The starting design was a nanobody that the prediction could not place on its target with any confidence, so there were no contacts to build on. The target was a thioredoxin domain-containing protein from Prevotellaceae, possibly just one domain of it.

Target sequence: MAKSPYFDETEKERIGFKLKLARKNLPGTQATNISFMQEDGKPHQLSDYRGKKVILYFYDPDCENCHKISAWLDKQTIPAGFSLLRIVADNRLSTIYGLKAMPTIYLLDKENKVILKDCTPEQLMEALRGNENRK

Starting nanobody: EVQLVESGGGLVQPGGSLRLSCTTSTSIVIFVIMGWYRQAPGKQRELVASIALDGTTNYADSMKGRFTISRDNARNTVFLEMNNLTTEDTAVYYCNAIRNGWLGPLKEYWGQGTQVTVSS

Backbone model:
């Protein structure tokens, strides 16, 4: 047998936490506030970014698909009404935001309400292009 | 992938000083703790100093007062300033970094090491 009964119990608990938190941060709801470090080396809170729409880009620096998406993001022009936050995922953030795969992208409005949860790069780009024309 | 690269090692006379640098391929703010370890010939690798994300430092007892660990987040670098060196400080010095993985377990990274030799 490759796994013990202890391992199976731990997996059940991990899945249970993810299901609970997946019911939070749904589109139309207030995104859970989180603390994280940014590239400036200073601690930030998500709540500090109210006033602009926010792209939350969760990634793992050892993930090959994350390298590809990060390189793609580096080539995009982010409109002035948006903040792009690149956040290295850990198990705490995985639980809070229900991170099922890497990378994971959220789009939030100016008040940190969720517009898009688990969106694709294509969905993100459509939202960025159409943003000024929405009422 | 995460890479740690040490530099600043070399040959120094007893009583001398060296500054080691460890530069990462990613921002160092992703690591909950970084540190320096050393291994002399025939001995086990031992902690020299560590620094947590919040700036909290820890030193092995024999290094207190002589060595200073610090970090520069803007340059993605952790430093070890070594003063009043003795021949007993001769070792390969390794940079170490630890972060939380997104699926649970801690991830640990090591550099290749830089040689410090203290000789008359």
């Amino acid at each position: 047998m490759a796994k013990s009964p202890y391992f199976d119990e731990t997996e059940k608990e991990r899945i249970g936490f993810k299901l609970k938190l997946a019911r939070k941060n749904l589109p139309g709801t207030q995104a859970t506030n989180i603390s994280f470090m940014q590239e400036d080396g200073k601690p930030h809170q998500l709540s500090d970014y109210r006033g602009k729409k926010v792209i939350l880009y969760f990634y793992d620096p050892d993930c090959e698909n994350c390298h590809k998406i990060s390189a793609w993001l580096d080539k995009q022009t982010i409109p002035a009404g948006f903040s792009l936050l690149r956040i290295v995922a850990d198990n705490r953030l995985s639980t809070i935001y229900g991170l099922k795969a890497m990378p994971t992208i959220y789009l939030l409005d100016k008040e940190n309400k969720v517009i898009l949860k688990d969106c694709t790069p294509e969905q993100l780009m459509e939202a960025l292009r159409g943003n000024e024309n929405r009422k | 992938e995460v890479q740690l690269v040490e530099s600043g090692g070399g040959l120094v006379q007893p009583g001398g000083s060296l500054r080691l640098s460890c530069t990462t391929s990613t921002s160092i703010v992703i690591f909950v703790i970084m540190g320096w370890y050393r291994q002399a010939p025939g001995k086990q690798r031992e902690l020299v100093a560590s620094i947590a994300l919040d700036g909290t430092t820890n030193y092995a007892d024999s290094m207190k007062g002589r060595f200073t660990i610090s970090r520069d987040n803007a340059r993605n670098t952790v430093f070890l300033e070594m003063n009043n060196l003795t021949t007993e400080d001769t070792a390969v010095y390794y940079c170490n970094a630890i972060r939380n993985g997104w699926l649970g377990p801690l991830k640990e990274y090591w550099g290749q090491g830089t040689q410090v030799t203290v000789s008359s």

Nothing was measured in a lab: every structure, and the call on every effect, came from computational prediction. Residues are numbered sequentially along each chain, not by an antibody scheme. Each round of substitutions was made on the best sequence so far, the working design, and compared with it.

## Design 1: K107T

We begin in the binder's CDR3 with K107T, whose predicted effect was negative. A long, positively charged side chain became a short, neutral one. Neither version settled on the target, so there were no contacts to explain the drop. The starting sequence remained the working design.

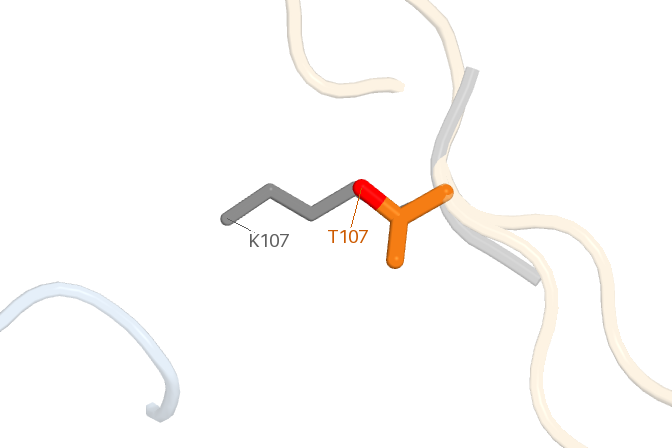
K107T, with the old binder laid onto the new pose and no target residue near enough to draw; close-ups show old side chains in gray, new ones in orange and target residues in blue. These views use one predicted model apiece and draw its polar contacts as dashes; the text goes by what most predictions agree on, which may be fewer bonds.

## Design 2: S27R and L106P

Next, S27R in CDR1 was paired with L106P in CDR3, and the predicted effect was positive. The nanobody now took a definite position, with its R27 lying against the target's loop residue E39 and forming a salt bridge to it. Binder P106 had no lasting contact. The charge pairing is a tempting explanation, but proline may also have stiffened CDR3, and neither substitution was tried alone. Both entered the working design.

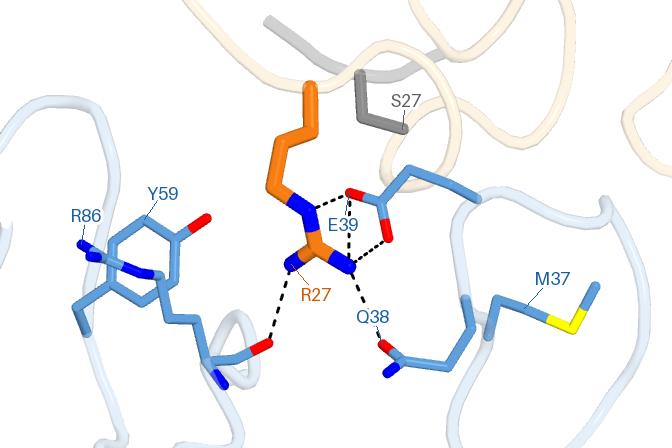
S27R beside target M37, Q38, E39, Y59 and R86.

## Design 3: G104I

For G104I, in CDR3, the predicted effect was strongly negative. The glycine's backbone had hydrogen-bonded to N91, in a target helix; with isoleucine, the placement became uncertain. Glycine allows backbone angles that a branched residue resists, so the loop may have lost the shape it needed. G104 stayed.

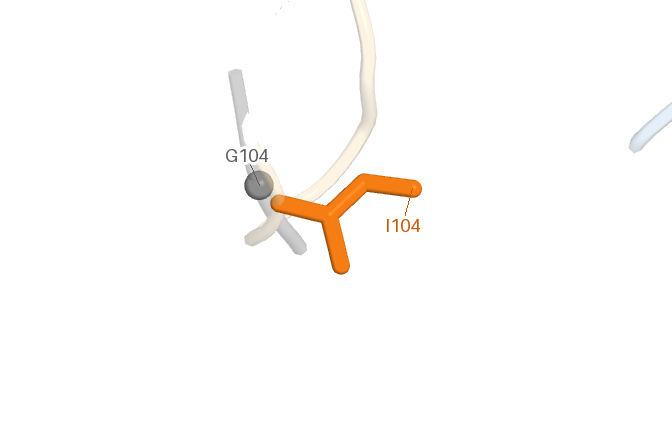
G104I laid onto the earlier design's pose, with no target residue near enough to draw.

## Design 4: R99Y

R99Y, also in CDR3, had a large negative predicted effect. The binder's arginine had formed salt bridges with target D60 and D62 while resting against P61 between them. Tyrosine brings no positive charge to that acidic loop, which probably explains why no reliable pose remained. Arginine was kept.

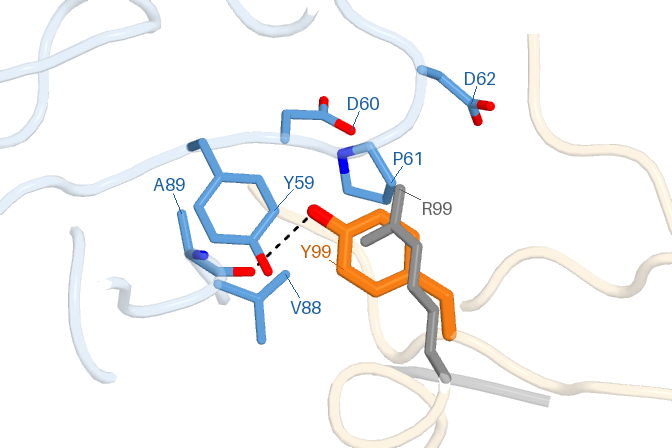
R99Y near target Y59, D60, P61, D62, V88 and A89.

## Design 5: N100D

One position along CDR3, N100D came out negative in the prediction. The binder's asparagine had rested against target D90, and the variant could not be confidently placed. Aspartate has nearly the same shape but carries a negative charge, which D90 would likely repel. The working design was unchanged.

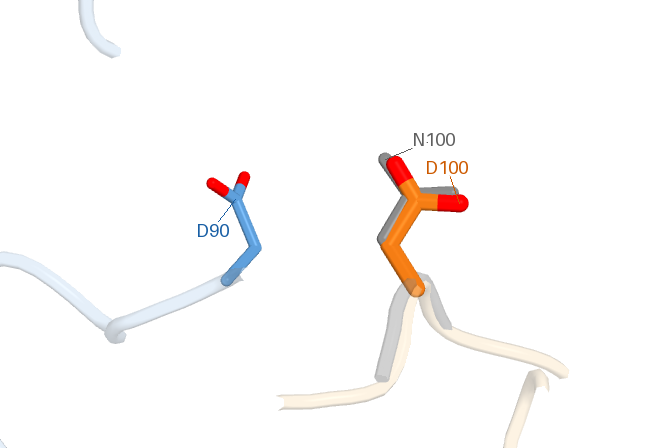
N100D beside target D90.

## Design 6: V29Y and I30Y

Back in CDR1, V29Y and I30Y together gave a strongly negative predicted effect. Binder V29 had sat against target Q38 and E39, and binder I30 against P61 and V88. With the tyrosines there was no convincing complex. The rings may have been too bulky, though either could have been responsible, and neither was kept.

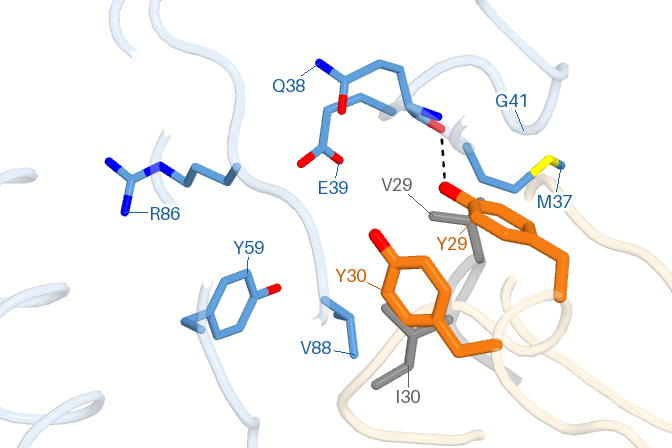
V29Y and I30Y near target M37, Q38, E39, Y59 and V88.

## Design 7: Y109F

The predicted effect of Y109F, at the end of CDR3, was large and negative. The binder's tyrosine had both leaned on target D62 and hydrogen-bonded to it; with phenylalanine, the pose was no longer trustworthy. Only a hydroxyl separates these residues, suggesting that its bond to the carboxylate mattered. Tyrosine stayed.

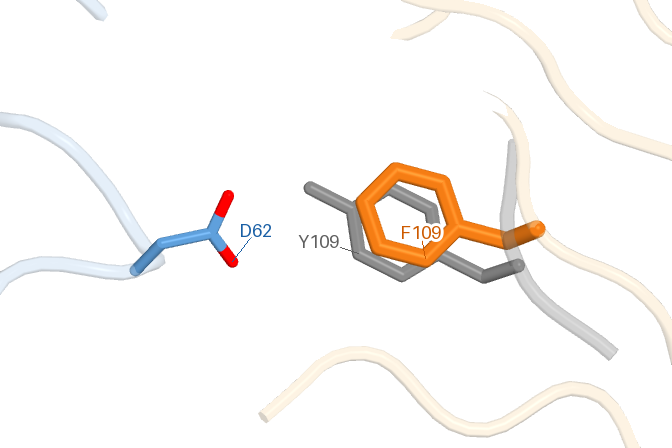
Y109F beside target D62.

## Design 8: I28S

With I28S, in CDR1, the predicted effect was positive. Isoleucine had made no consistent contact, whereas serine formed hydrogen bonds with target E39, involving both backbones and side chains. A small polar residue seems well suited to this acidic spot.

The pose shifted too. Binder T26 gained a hydrogen bond to E39, while R27 traded its salt bridge for a backbone hydrogen bond to E39 and came to rest on target G41. The binder's framework V2 lost a backbone hydrogen bond to target D62, and binder I30 left target P61. This became the working design.

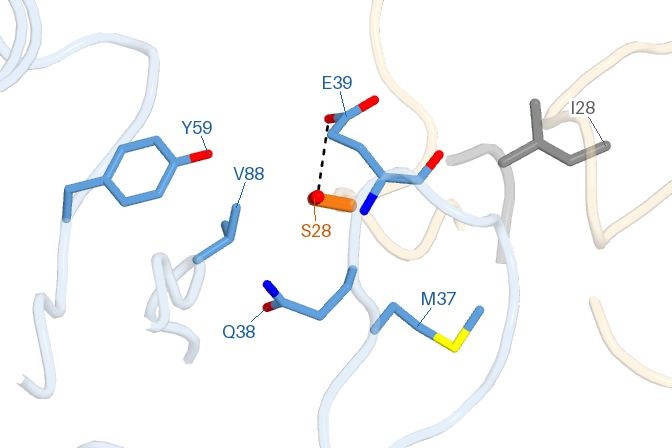
I28S near target M37, Q38, E39, Y59 and V88, with the old binder laid onto the new pose.

## Design 9: R27K and S28G

Combining R27K and S28G in CDR1 produced a strongly negative predicted effect. Both original residues had hydrogen-bonded to target E39, with the arginine also touching G41, and the variant found no dependable position. Lysine preserves the charge, but glycine removes the hydroxyl and loosens the backbone. That could account for the loss, although the substitutions were not separated. Both were dropped.

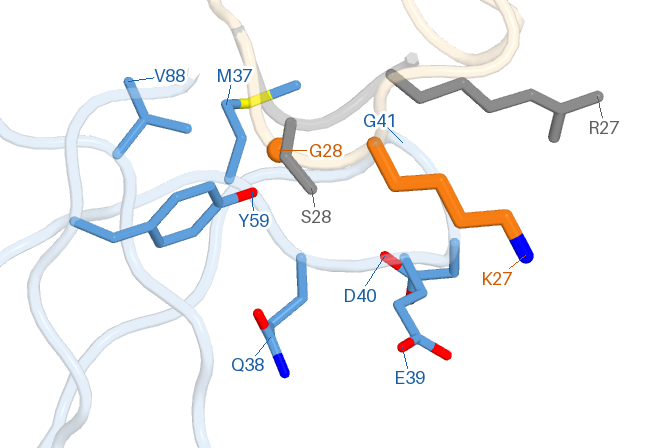
R27K and S28G near target Q38, E39, D40 and G41.

## Design 10: N100D

N100D returned on the updated working design, where its predicted effect was strongly negative. In CDR3, the asparagine had only grazed target D90 and N91. The aspartate variant adopted a different pose, forming salt bridges with target R14 and K18 and lying against K18. An acid may be unwelcome near D90, and new salt bridges elsewhere did not make a better design. N100 stayed.

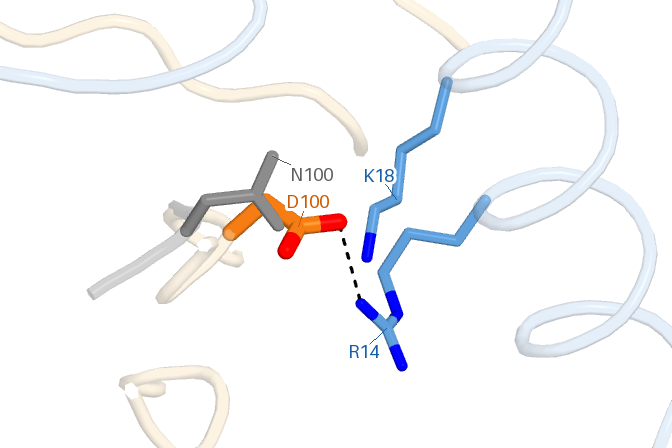
N100D beside target R14 and K18, with the old binder laid onto the new pose.

## Design 11: T26A

In CDR1, T26A had a large negative effect on the prediction. The binder's threonine had hydrogen-bonded to target E39, and with alanine the complex became uncertain. Alanine has no hydroxyl to offer, so that bond appears to have been a real part of the modelled hold on E39. Threonine was retained.

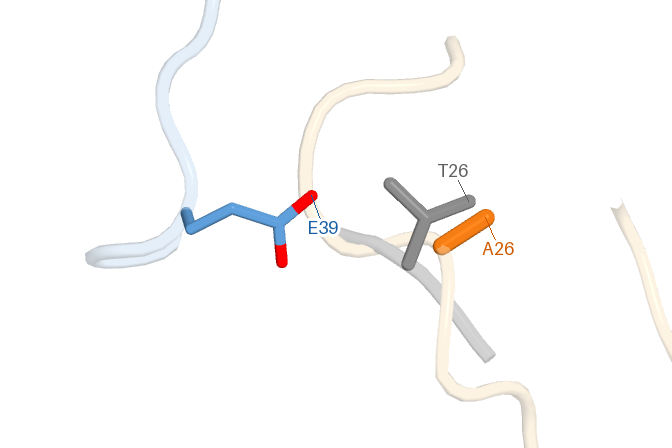
T26A beside target E39, laid onto the earlier design's pose.

## Design 12: G101K

For G101K, in CDR3, the predicted effect was strongly positive. Glycine and lysine made the same backbone-to-backbone hydrogen bond with target N91, and the binder's W102 actually lost a hydrogen bond to target D60. The contacts therefore do not explain the gain. Lysine might steady the loop or complement the acidic surface nearby, but both are guesses. K101 joined the working design.

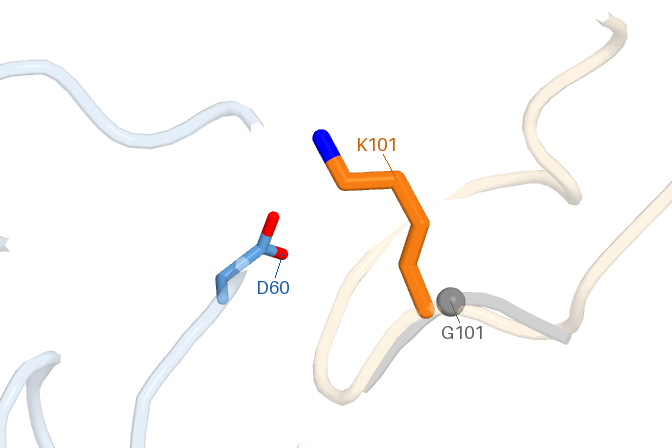
G101K near target D60.

## Design 13: K101I and Y109W

The CDR3 pair K101I and Y109W was predicted to have a strongly negative effect. Binder K101 had bonded to the backbone of target N91, and Y109 to D62; the variant had no clear placement. Isoleucine removes a charge and branches close to the backbone, while tryptophan replaces the tyrosine's hydroxyl-bearing ring with a larger one. Either could have hurt, and neither was carried forward.

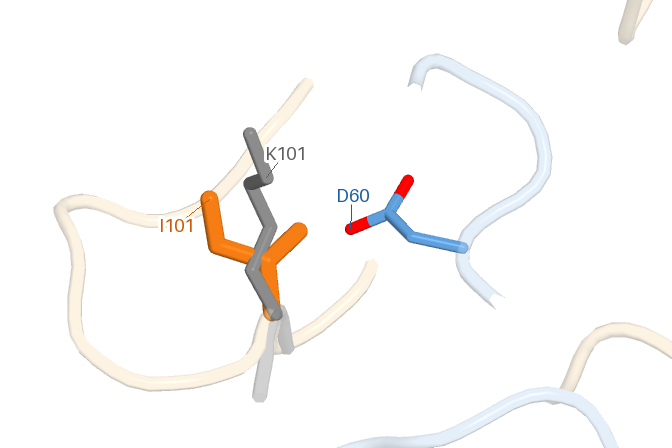
K101I near target D60, laid onto the earlier design's pose.

## Design 14: R99Y and N100D

When R99Y and N100D were made together in CDR3, the predicted effect was large and negative. Binder R99 had paired with target D60 and D62 and touched P61, while N100 lay against target N91. Afterwards the model could not settle on a pose. Each substitution had already done harm alone, and together they made the loop more negative opposite an acidic surface, a likely mismatch. Both were discarded.

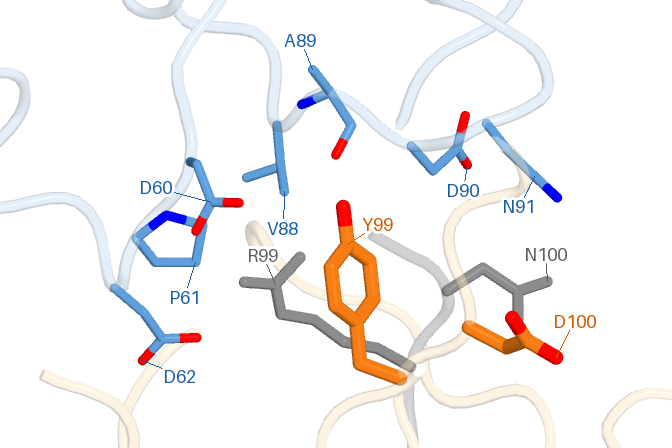
R99Y and N100D near target D60, P61, D62, D90 and N91, laid onto the earlier design's pose.

## Design 15: I30N and Y109F

I30N in CDR1, with Y109F in CDR3, gave a strongly negative predicted effect. Binder I30 had nestled against M37, in a target strand, whereas asparagine only brushed M37 and D90. Phenylalanine lost the hydrogen bond to target D62 and scarcely reached it. Binder R99 gained a hydrogen bond to the backbone of target A89, and binder K107 a salt bridge with D62, but these apparently could not make up for the losses. The working design stood.

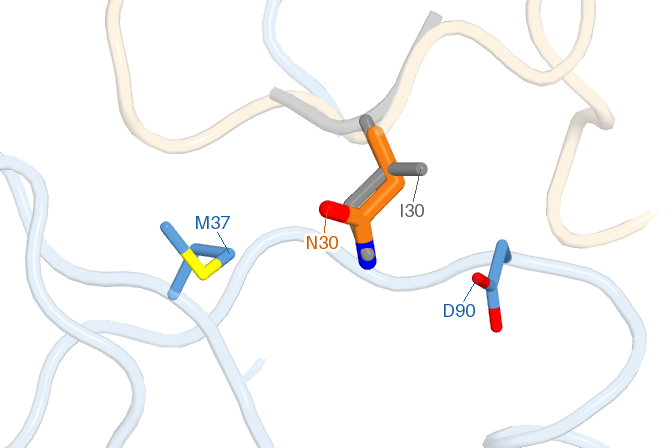
I30N near target M37 and D90.

## Design 16: S28F and K101P

The predicted effect of S28F in CDR1 and K101P in CDR3 was strongly negative. Binder S28 had touched target Q38 and hydrogen-bonded to E39, and K101 had bonded to the backbone of target N91. No credible pose survived. Phenylalanine swaps a hydroxyl for a bulky ring, and proline constrains the backbone and removes its amide hydrogen, so either is a plausible cause. Neither was kept.

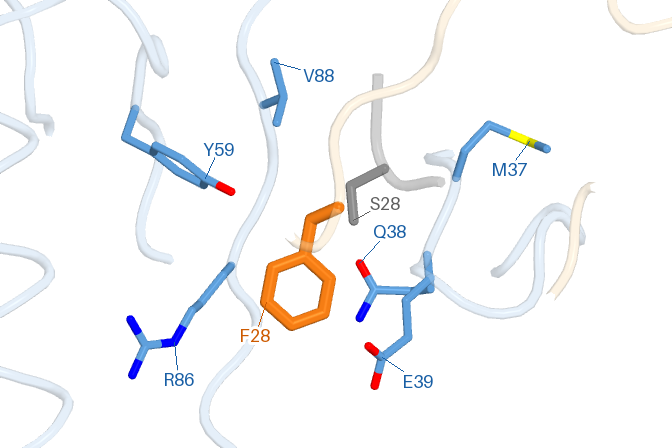
S28F near target M37, Q38, E39, Y59, R86 and V88.

## Design 17: R27H and Y109R

R27H in CDR1 and Y109R in CDR3 together had a large negative predicted effect. Histidine kept the arginine's contacts with target E39 and G41 and added a hydrogen bond to the E39 backbone, while binder S28 lost its own bond to that backbone. Binder R109 formed a salt bridge with target D62, replacing the tyrosine's hydrogen bond and close fit. These exchanges look reasonable and do not readily explain so large a drop. Both were set aside.

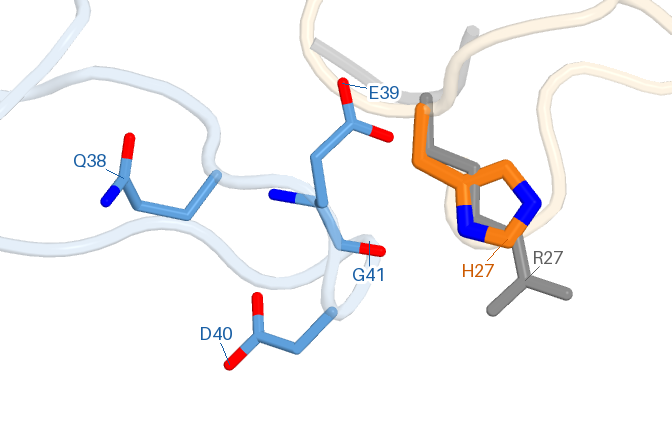
R27H near target Q38, E39, D40 and G41.

## Design 18: V29F

With V29F, in CDR1, the predicted effect was strongly negative. Valine had rested on V88, in a target strand, and phenylalanine reached both V88 and P61. However, binder S28 lost its hydrogen bond to the backbone of target E39. The larger ring may have nudged CDR1 out of its favored position. Valine stayed.

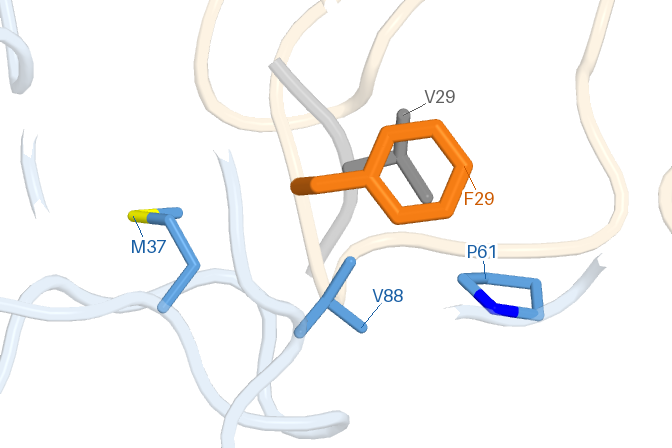
V29F near target M37, P61 and V88, with the old binder laid onto the new pose.

## What the target wants from a binder

The best was design 12, carrying S27R, I28S, G101K and L106P. It was predicted to be far better than the start, with a confidently modelled interface.

Final nanobody: EVQLVESGGGLVQPGGSLRLSCTTSTRSVIFVIMGWYRQAPGKQRELVASIALDGTTNYADSMKGRFTISRDNARNTVFLEMNNLTTEDTAVYYCNAIRNKWLGPPKEYWGQGTQVTVSS

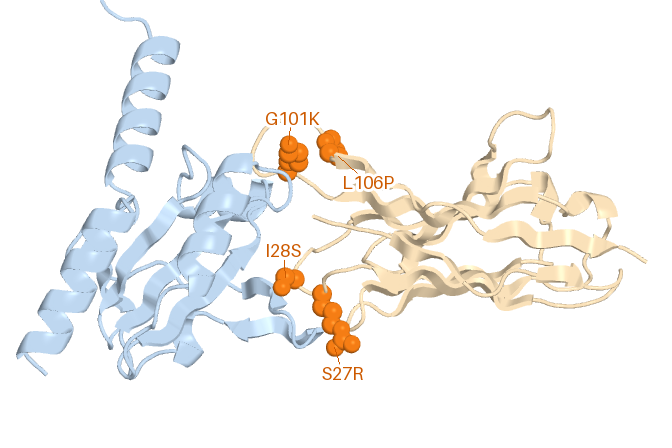
The whole final complex, with the target in pale blue, the binder in pale orange and the side chains that differ from the start as orange spheres.

The predictions favor a CDR1 that surrounds target E39 with hydrogen bonds, from small hydroxyl-bearing residues at binder positions 26 and 28 and from the backbone of R27. Beside them, they favor compact hydrophobic residues, V29 on target V88 and I30 on target M37.

At the target's acidic D60–D62 loop, they favor arginine at binder position 99 and a tyrosine, with its hydroxyl, at 109, while framework V2 rests on target P61. Against target N91, they favor neutral asparagine at binder position 100 and lysine at 101, although lysine's advantage is unexplained. Binder W102 spreads across target D60, A89, D90 and L99 through M102, and its backbone bonds to target S94. It looks like an anchor, but it was never substituted.

The predictions argue against an acid at binder position 100, a bulky ring at 29, a branched residue in place of G104, and stripping the charge from R99 or the hydroxyls from T26 and Y109. They also caution that a new salt bridge or a broader contact need not mean a better design.